User: The target is the small subunit of assimilatory nitrite reductase (NAD(P)H) from Cellvibrionaceae.

Target sequence: MSDLNWETVCDASDLLPEIGARALLGKDQVAMFRIKDKLFAVNAIDPFTNAAVLARGIVGSLKNQIVVASPLLKQHFNLETGSCLEDETVSIKTYAIRENDGKIQLALK

Starting minibinder: QYFKGVEKALYILLGGLGEEKIEKYFNKVKKEYGKDVSIEEFFKLYTEAETEILKKKKVILNENLTDEEIDKIIDEVIKRLKQ

The two are predicted to dock like this:
């Protein structure tokens, strides 16, 4: 955390409650979410379709986890861990995210 | 029903921009390509084209895309479908 290379990606106001946004971090496409003043960042690519769709996913709570559901196949990914609820052998990369001086910042973990 | 994959994909991709735009681009794909495409393939091509065409933008927010930008993205999708 203290050694992270933070990149500013957008204004904090650009990331609306529960509406995902897609940002570029190096070669990675990152889906970002704001849920009840908490920020989450996961790889935007749904591994089951290999398409960058997760920023358009529906966020919610399932089995006491904060998740995003893929808009196409309905698999749920834990926004804190990246784990797929339907298949424990599948996970997606997560990223560090913070709000600093009115900006959203991302970093590789 | 015919073109169901394209219809569903456009509804998810452009739904926040209104039914008129969904109908416009659905008719464009139907007229210029003439075949249905799976939701997954259309999404993949669309998001790849979107990234390339909007490469100067660090963040992609659907609500801020212009008609010109969407036109270019859809044209690129159709081009790749024909390859």
């Amino acid at each position: 955390m203290s050694d992270l290379n933070w990149e500013t990606v957008c204004d904090a106001s650009d990331l609306l409650p529960e509406i995902g946004a897609r940002a570029l971090l190096g070669k990675d496409q990152v889906a970002m979410f704001r849920i009840k003043d908490k920020l989450f960042a996961v790889n935007a690519i749904d591994p089951f379709t290999n398409a960058a769709v997760l920023a358009r996913g529906i966020v919610g709570s399932l089995k006491n986890q904060i998740v995003v559901a893929s808009p196409l196949l309905k698999q749920h990914f834990n926004l804190e861990t990246g784990s797929c609820l339907e298949d424990e052998t599948v996970s997606i990369k997560t990223y560090a995210i913070r709000e600093n001086d009115g900006k959203i910042q991302l970093a590789l973990k | 029903q015919y073109f169901k994959g394209v219809e569903k994909a456009l509804y998810i991709l452009l739904g926040g921009l209104g039914e008129e735009k969904i109908e416009k681009y659905f008719n464009k794909v139907k007229k210029e390509y003439g075949k249905d495409v799976s939701i997954e393939e259309f999404f993949k091509l669309y998001t790849e084209a979107e990234t390339e065409i909007l490469k100067k933008k660090k963040v992609i927010l659907n609500e801020n895309l212009t008609d010109e930008e969407i036109d270019k993205i859809i044209d690129e999708v159709i081009k790749r479908l024909k390859q």

Every structure and outcome here is predicted, and none comes from measurement.

After T47E, does the binder bind the target more or less avidly?

Reply: Apparently neither; predicted binding looks unchanged. On binder helix 3, E47 rests against target A52 as threonine does and adds a salt bridge to target R22. Binder T51 loses its hydrogen bond to target Q29, which may cancel the gain. The starting design remains the template, the best design so far and the basis for each edit.

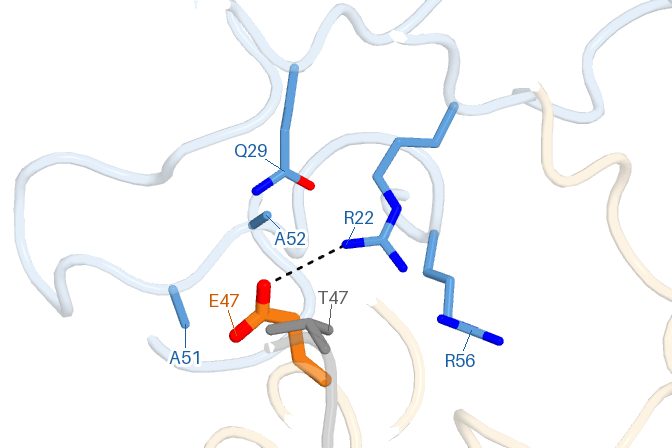
T47E near target R22, Q29 and A52, with the old side chain gray, the new one orange and target residues blue. Dashes in these pictures mark polar contacts in a single prediction; the description keeps to bonds found in a majority of the models.

User: Will E50W let the binder engage the target more strongly?

Reply: No, less strongly, by prediction. E50, on helix 3, forms salt bridges with target R22 and R56. Tryptophan cannot be placed reliably, so its contacts are unknown, but losing the charge that pairs with both arginines is a plausible cause. E50 stays.

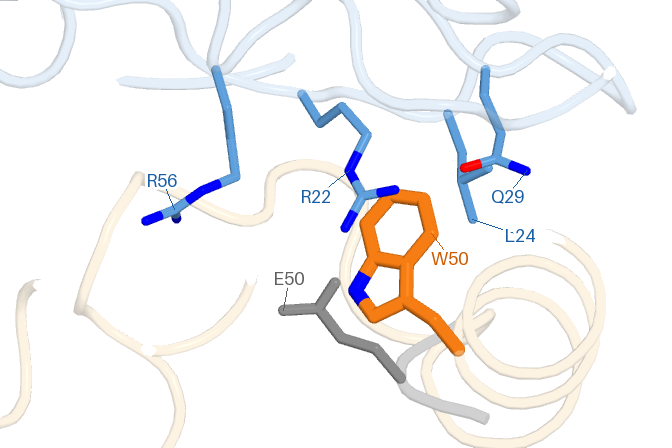
E50W with target R22, L24, Q29 and R56.

User: Does E40I impair binding?

Reply: No, it is predicted to improve binding. This helix 3 position trades glutamate against target T49 for isoleucine against target L73, a nonpolar pairing that probably suits the spot better. Binder K44 also meets target A51, while binder T47 and T51 lose their contacts with target A52 and Q29, respectively. E40I joins the template.

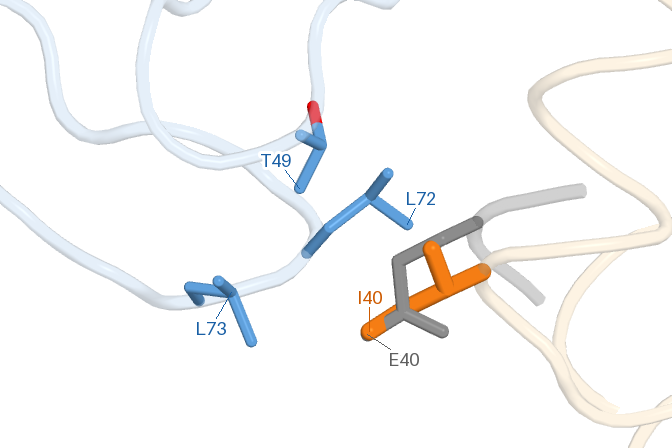
E40I with target T49, L72 and L73.

User: Does the L54S variant bind more tightly than the template?

Reply: No, less tightly in the model. L54, on helix 3, nestles among target R22, A23, L24 and Q29, whereas the small, polar serine makes no lasting contact. Binder K55 also leaves target L24. New contacts from binder K44, T51 and K58 apparently cannot replace that packing, so L54 stays.

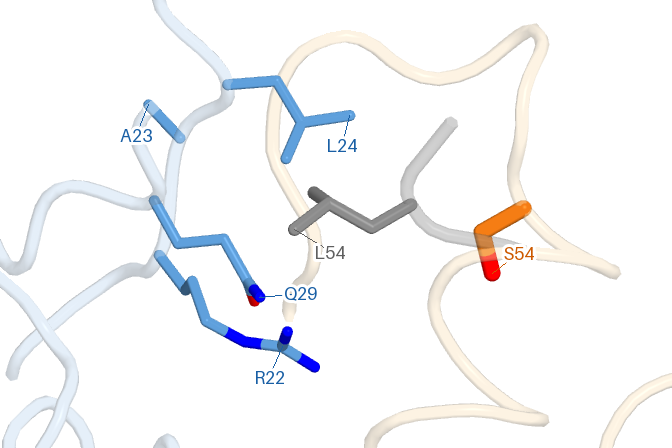
L54S with target R22, A23, L24 and Q29.

User: With N62P, is binding more or less avid?

Reply: More avid, the prediction suggests. In the binder's loop, asparagine only grazes target I19 and G20, and proline only grazes target G20 and R56, so direct contact explains little. Proline may instead stiffen the loop in a useful shape. Binder T51 gains a hydrogen bond to target R22 and binder K58 a salt bridge to target E7, though binder K55 leaves target L24. The template now carries E40I+N62P.

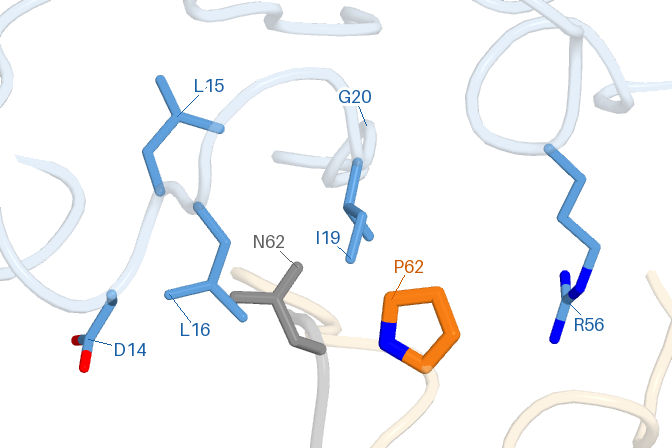
N62P with target residues including I19, G20 and R56.

User: Will T51S make the binder engage more strongly?

Reply: No, it is expected to engage less strongly. The hydroxyl at this helix 3 position switches its hydrogen bond from target R22 to Q29. The change of partner or the loss of threonine's methyl group may be responsible. The template keeps T51.

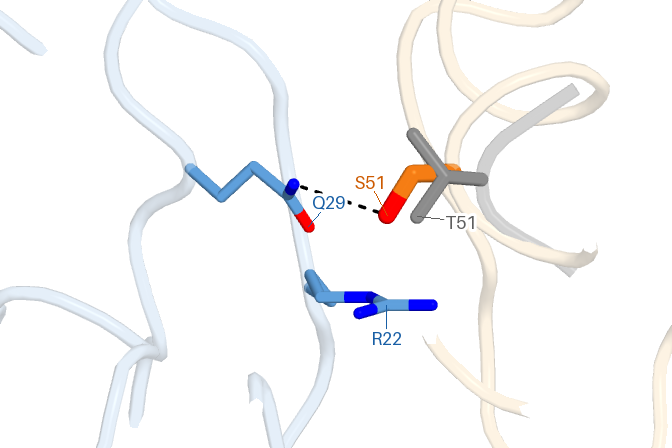
T51S with target R22 and Q29.

User: Does L54V impair binding?

Reply: Yes, predicted binding is severely impaired. Leucine's packing against target R22, A23, L24 and Q29 disappears, although binder K58, V59 and L61 pick up other contacts. Valine is nonpolar but shorter, and less suited to a helix. Taken with serine, this suggests the site needs leucine's reach and shape. The edit is dropped.

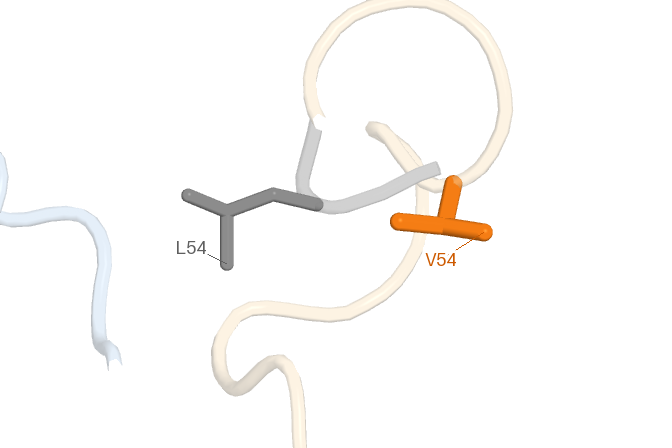
L54V, with the old binder laid onto the new pose and no target residue near enough to draw.

User: Does the E50S variant bind more tightly than the template?

Reply: No, far less tightly, as modelled. Salt bridges to target R22 and R56 give way to a hydrogen bond to R22. Binder L13 also stops packing against target R56, though binder I12 gains a backbone hydrogen bond to it. As with tryptophan, the missing negative charge is the likely problem, and E50 stays.

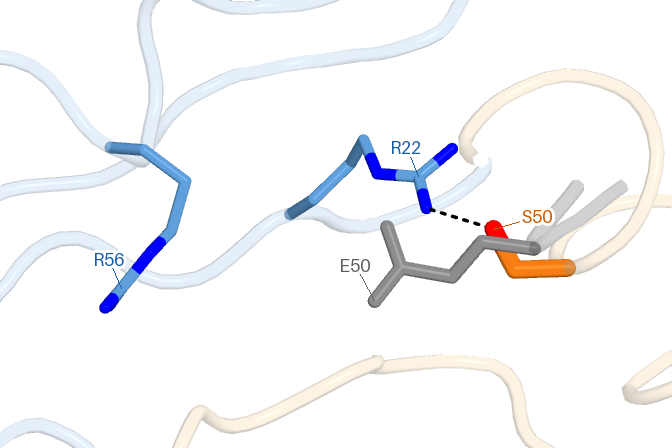
E50S with target R22 and R56.

User: After I60Y, does the binder bind more or less avidly?

Reply: Far less avidly, it seems from the prediction. This loop residue keeps its backbone hydrogen bond with target R22, and tyrosine adds packing against target R22 and R56 plus a hydrogen bond to the latter. Binder L54 loses touch with target Q29, but the contacts hardly explain so large a drop. The template keeps I60.

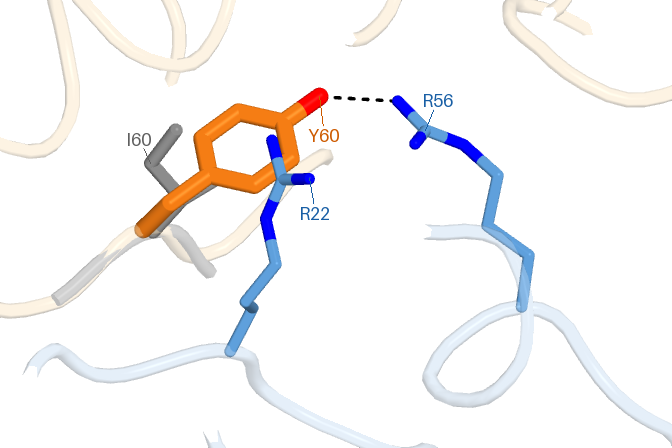
I60Y with target R22 and R56.

User: Will I60K let it engage more strongly?

Reply: No, much less strongly in the model. Lysine forms a salt bridge with target E7, but the backbone bond to target R22 is lost, and binder L54 comes away from target R22, A23 and Q29. Both replacements suggest that compact, nonpolar isoleucine helps seat this region, and it stays.

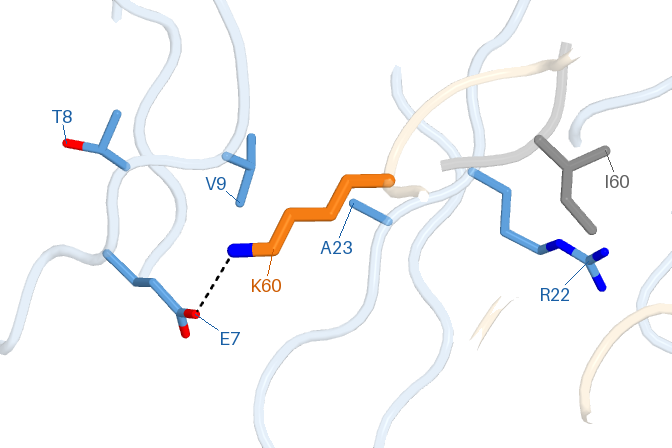
I60K with target E7, R22 and A23, the old binder laid onto the new pose.

User: Does V6I impair binding?

Reply: No; computed binding is left intact. Neither side chain at this helix 1 position keeps in contact with the target, so the extra carbon probably matters little. The template is unchanged.

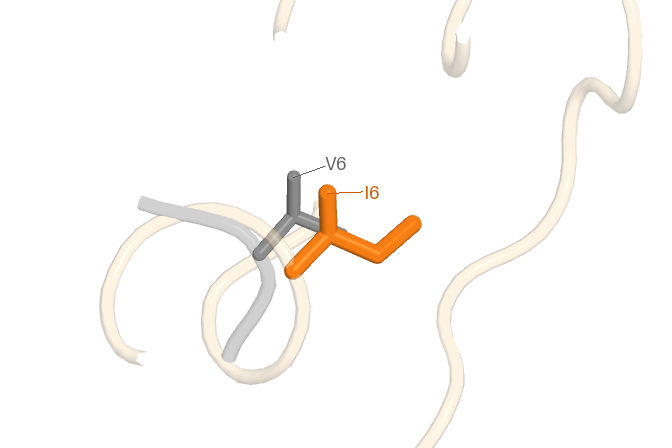
V6I, with no target residue near enough to draw.

User: Does the L13Y variant bind more tightly than the template?

Reply: No, it is predicted to bind far less tightly. On helix 1, tyrosine lies against target R56 as leucine does and adds a backbone hydrogen bond to it. Binder P62 also settles against that arginine, but binder F43 loses it, and binder K44 leaves target A51. The larger ring may disturb neighbouring packing. L13 stays.

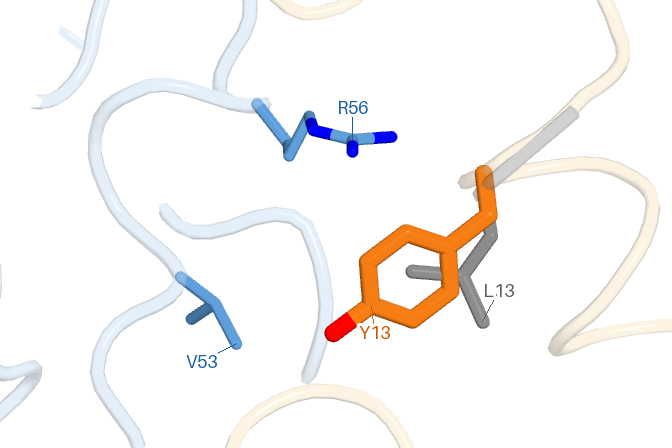
L13Y with target V53 and R56.

User: After V59I, is binding more or less avid?

Reply: Apparently neither; modelled binding is about the same. In the binder's loop, valine touches target A23, and isoleucine reaches target C10 as well. There seems to be room for the extra bulk but little benefit, so V59 stays.

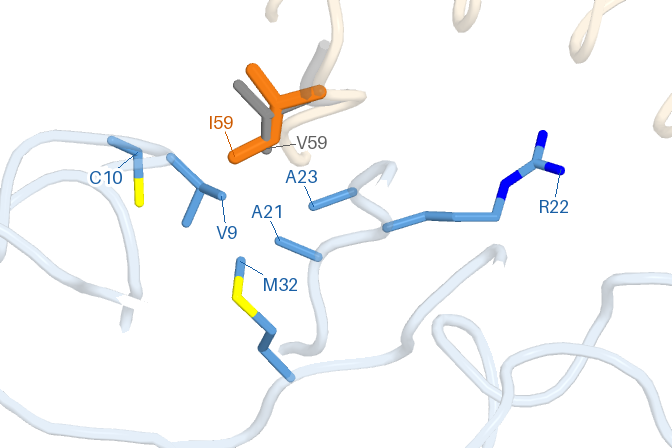
V59I with target residues including V9, C10 and A23.

User: Will E63F let the binder engage more strongly?

Reply: No, about as strongly, by prediction. This loop glutamate only brushes target L16 and I19, while phenylalanine packs against L16. That contact may be too peripheral to matter, and the edit is not carried forward.

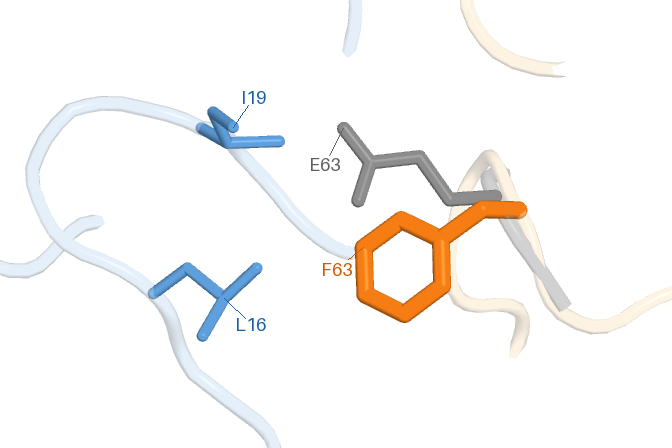
E63F with target L16 and I19.

User: Does K58V impair binding?

Reply: Yes, expected binding falls sharply. The loop lysine makes a salt bridge with target E7 and pairs its backbone with that of target L24. Valine loses both and lies against target V9 and A23, while binder L54 separates from target R22, A23 and L24. Lysine seems to help hold this stretch in place, and it stays.

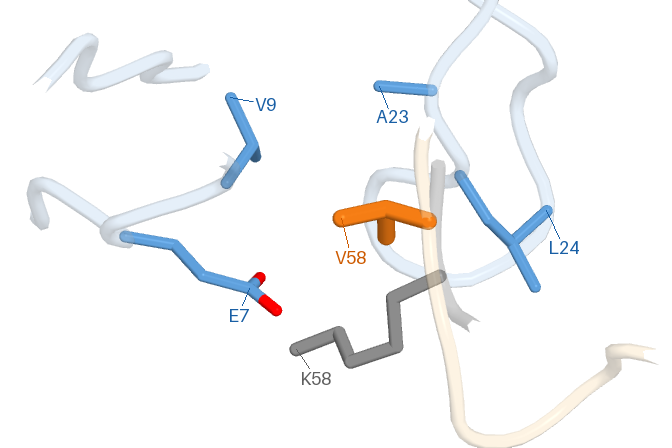
K58V with target E7, V9, A23 and L24.

User: Does the F43A variant bind more tightly than the template?

Reply: Yes, far more tightly in the prediction. On helix 3, phenylalanine contacts target V53, R56 and L72, and alanine keeps only L72. However, binder T47 gains a hydrogen bond to the backbone of target A52, and the backbone of binder L13 gains one to target R56. Binder K44 shifts from target A51 to N50. Removing the ring may let the surrounding residues settle more closely. F43A joins the template.

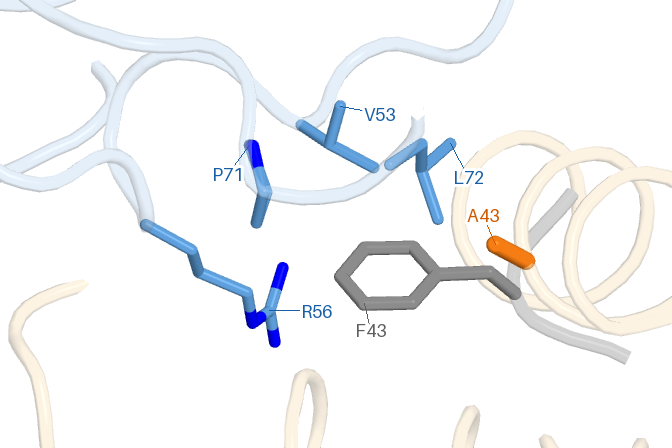
F43A with target V53, R56, P71 and L72.

User: Which design is best overall?

Reply: E40I+N62P+F43A, which has a confidently modelled interface and is predicted to bind far better than the start.

Its sequence: QYFKGVEKALYILLGGLGEEKIEKYFNKVKKEYGKDVSIIEFAKLYTEAETEILKKKKVILPENLTDEEIDKIIDEVIKRLKQ

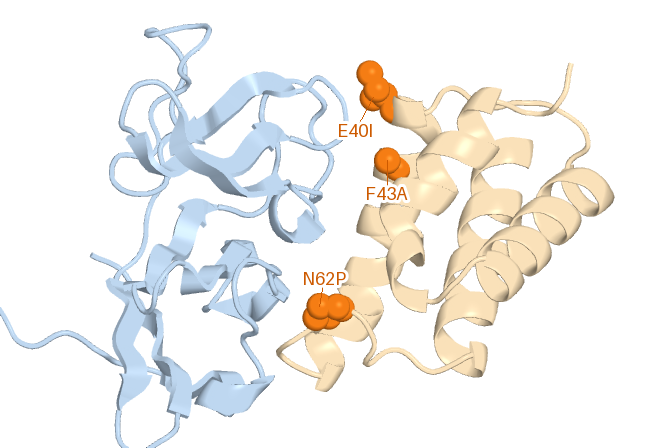
The final complex, with the target pale blue, the binder pale orange and the side chains of E40I+N62P+F43A as orange spheres.

User: What does this target want from a binder?

Reply: The predictions favor an interface carried by helix 3 and the loop after it. On that helix, they favor a negative charge at binder position 50 for target R22 and R56, threonine at 51, and leucine at 54 to reach target R22, A23, L24 and Q29. Near target L72 and L73, they prefer nonpolar isoleucine at binder position 40 and small alanine at 43.

In the binder's loop, they favor K58 and I60, whose backbones pair with target L24 and R22, along with valine or isoleucine at 59 and proline at 62. On helix 1, binder L13 suits target R56.

They argue against removing the charge at binder position 50, shortening 51, 54 or 58, placing lysine at 60, or putting aromatic rings at 13, 43 or 60. Extra contacts alone do not assure better predicted binding, and a smaller side chain can help when its neighbours fit better as a result.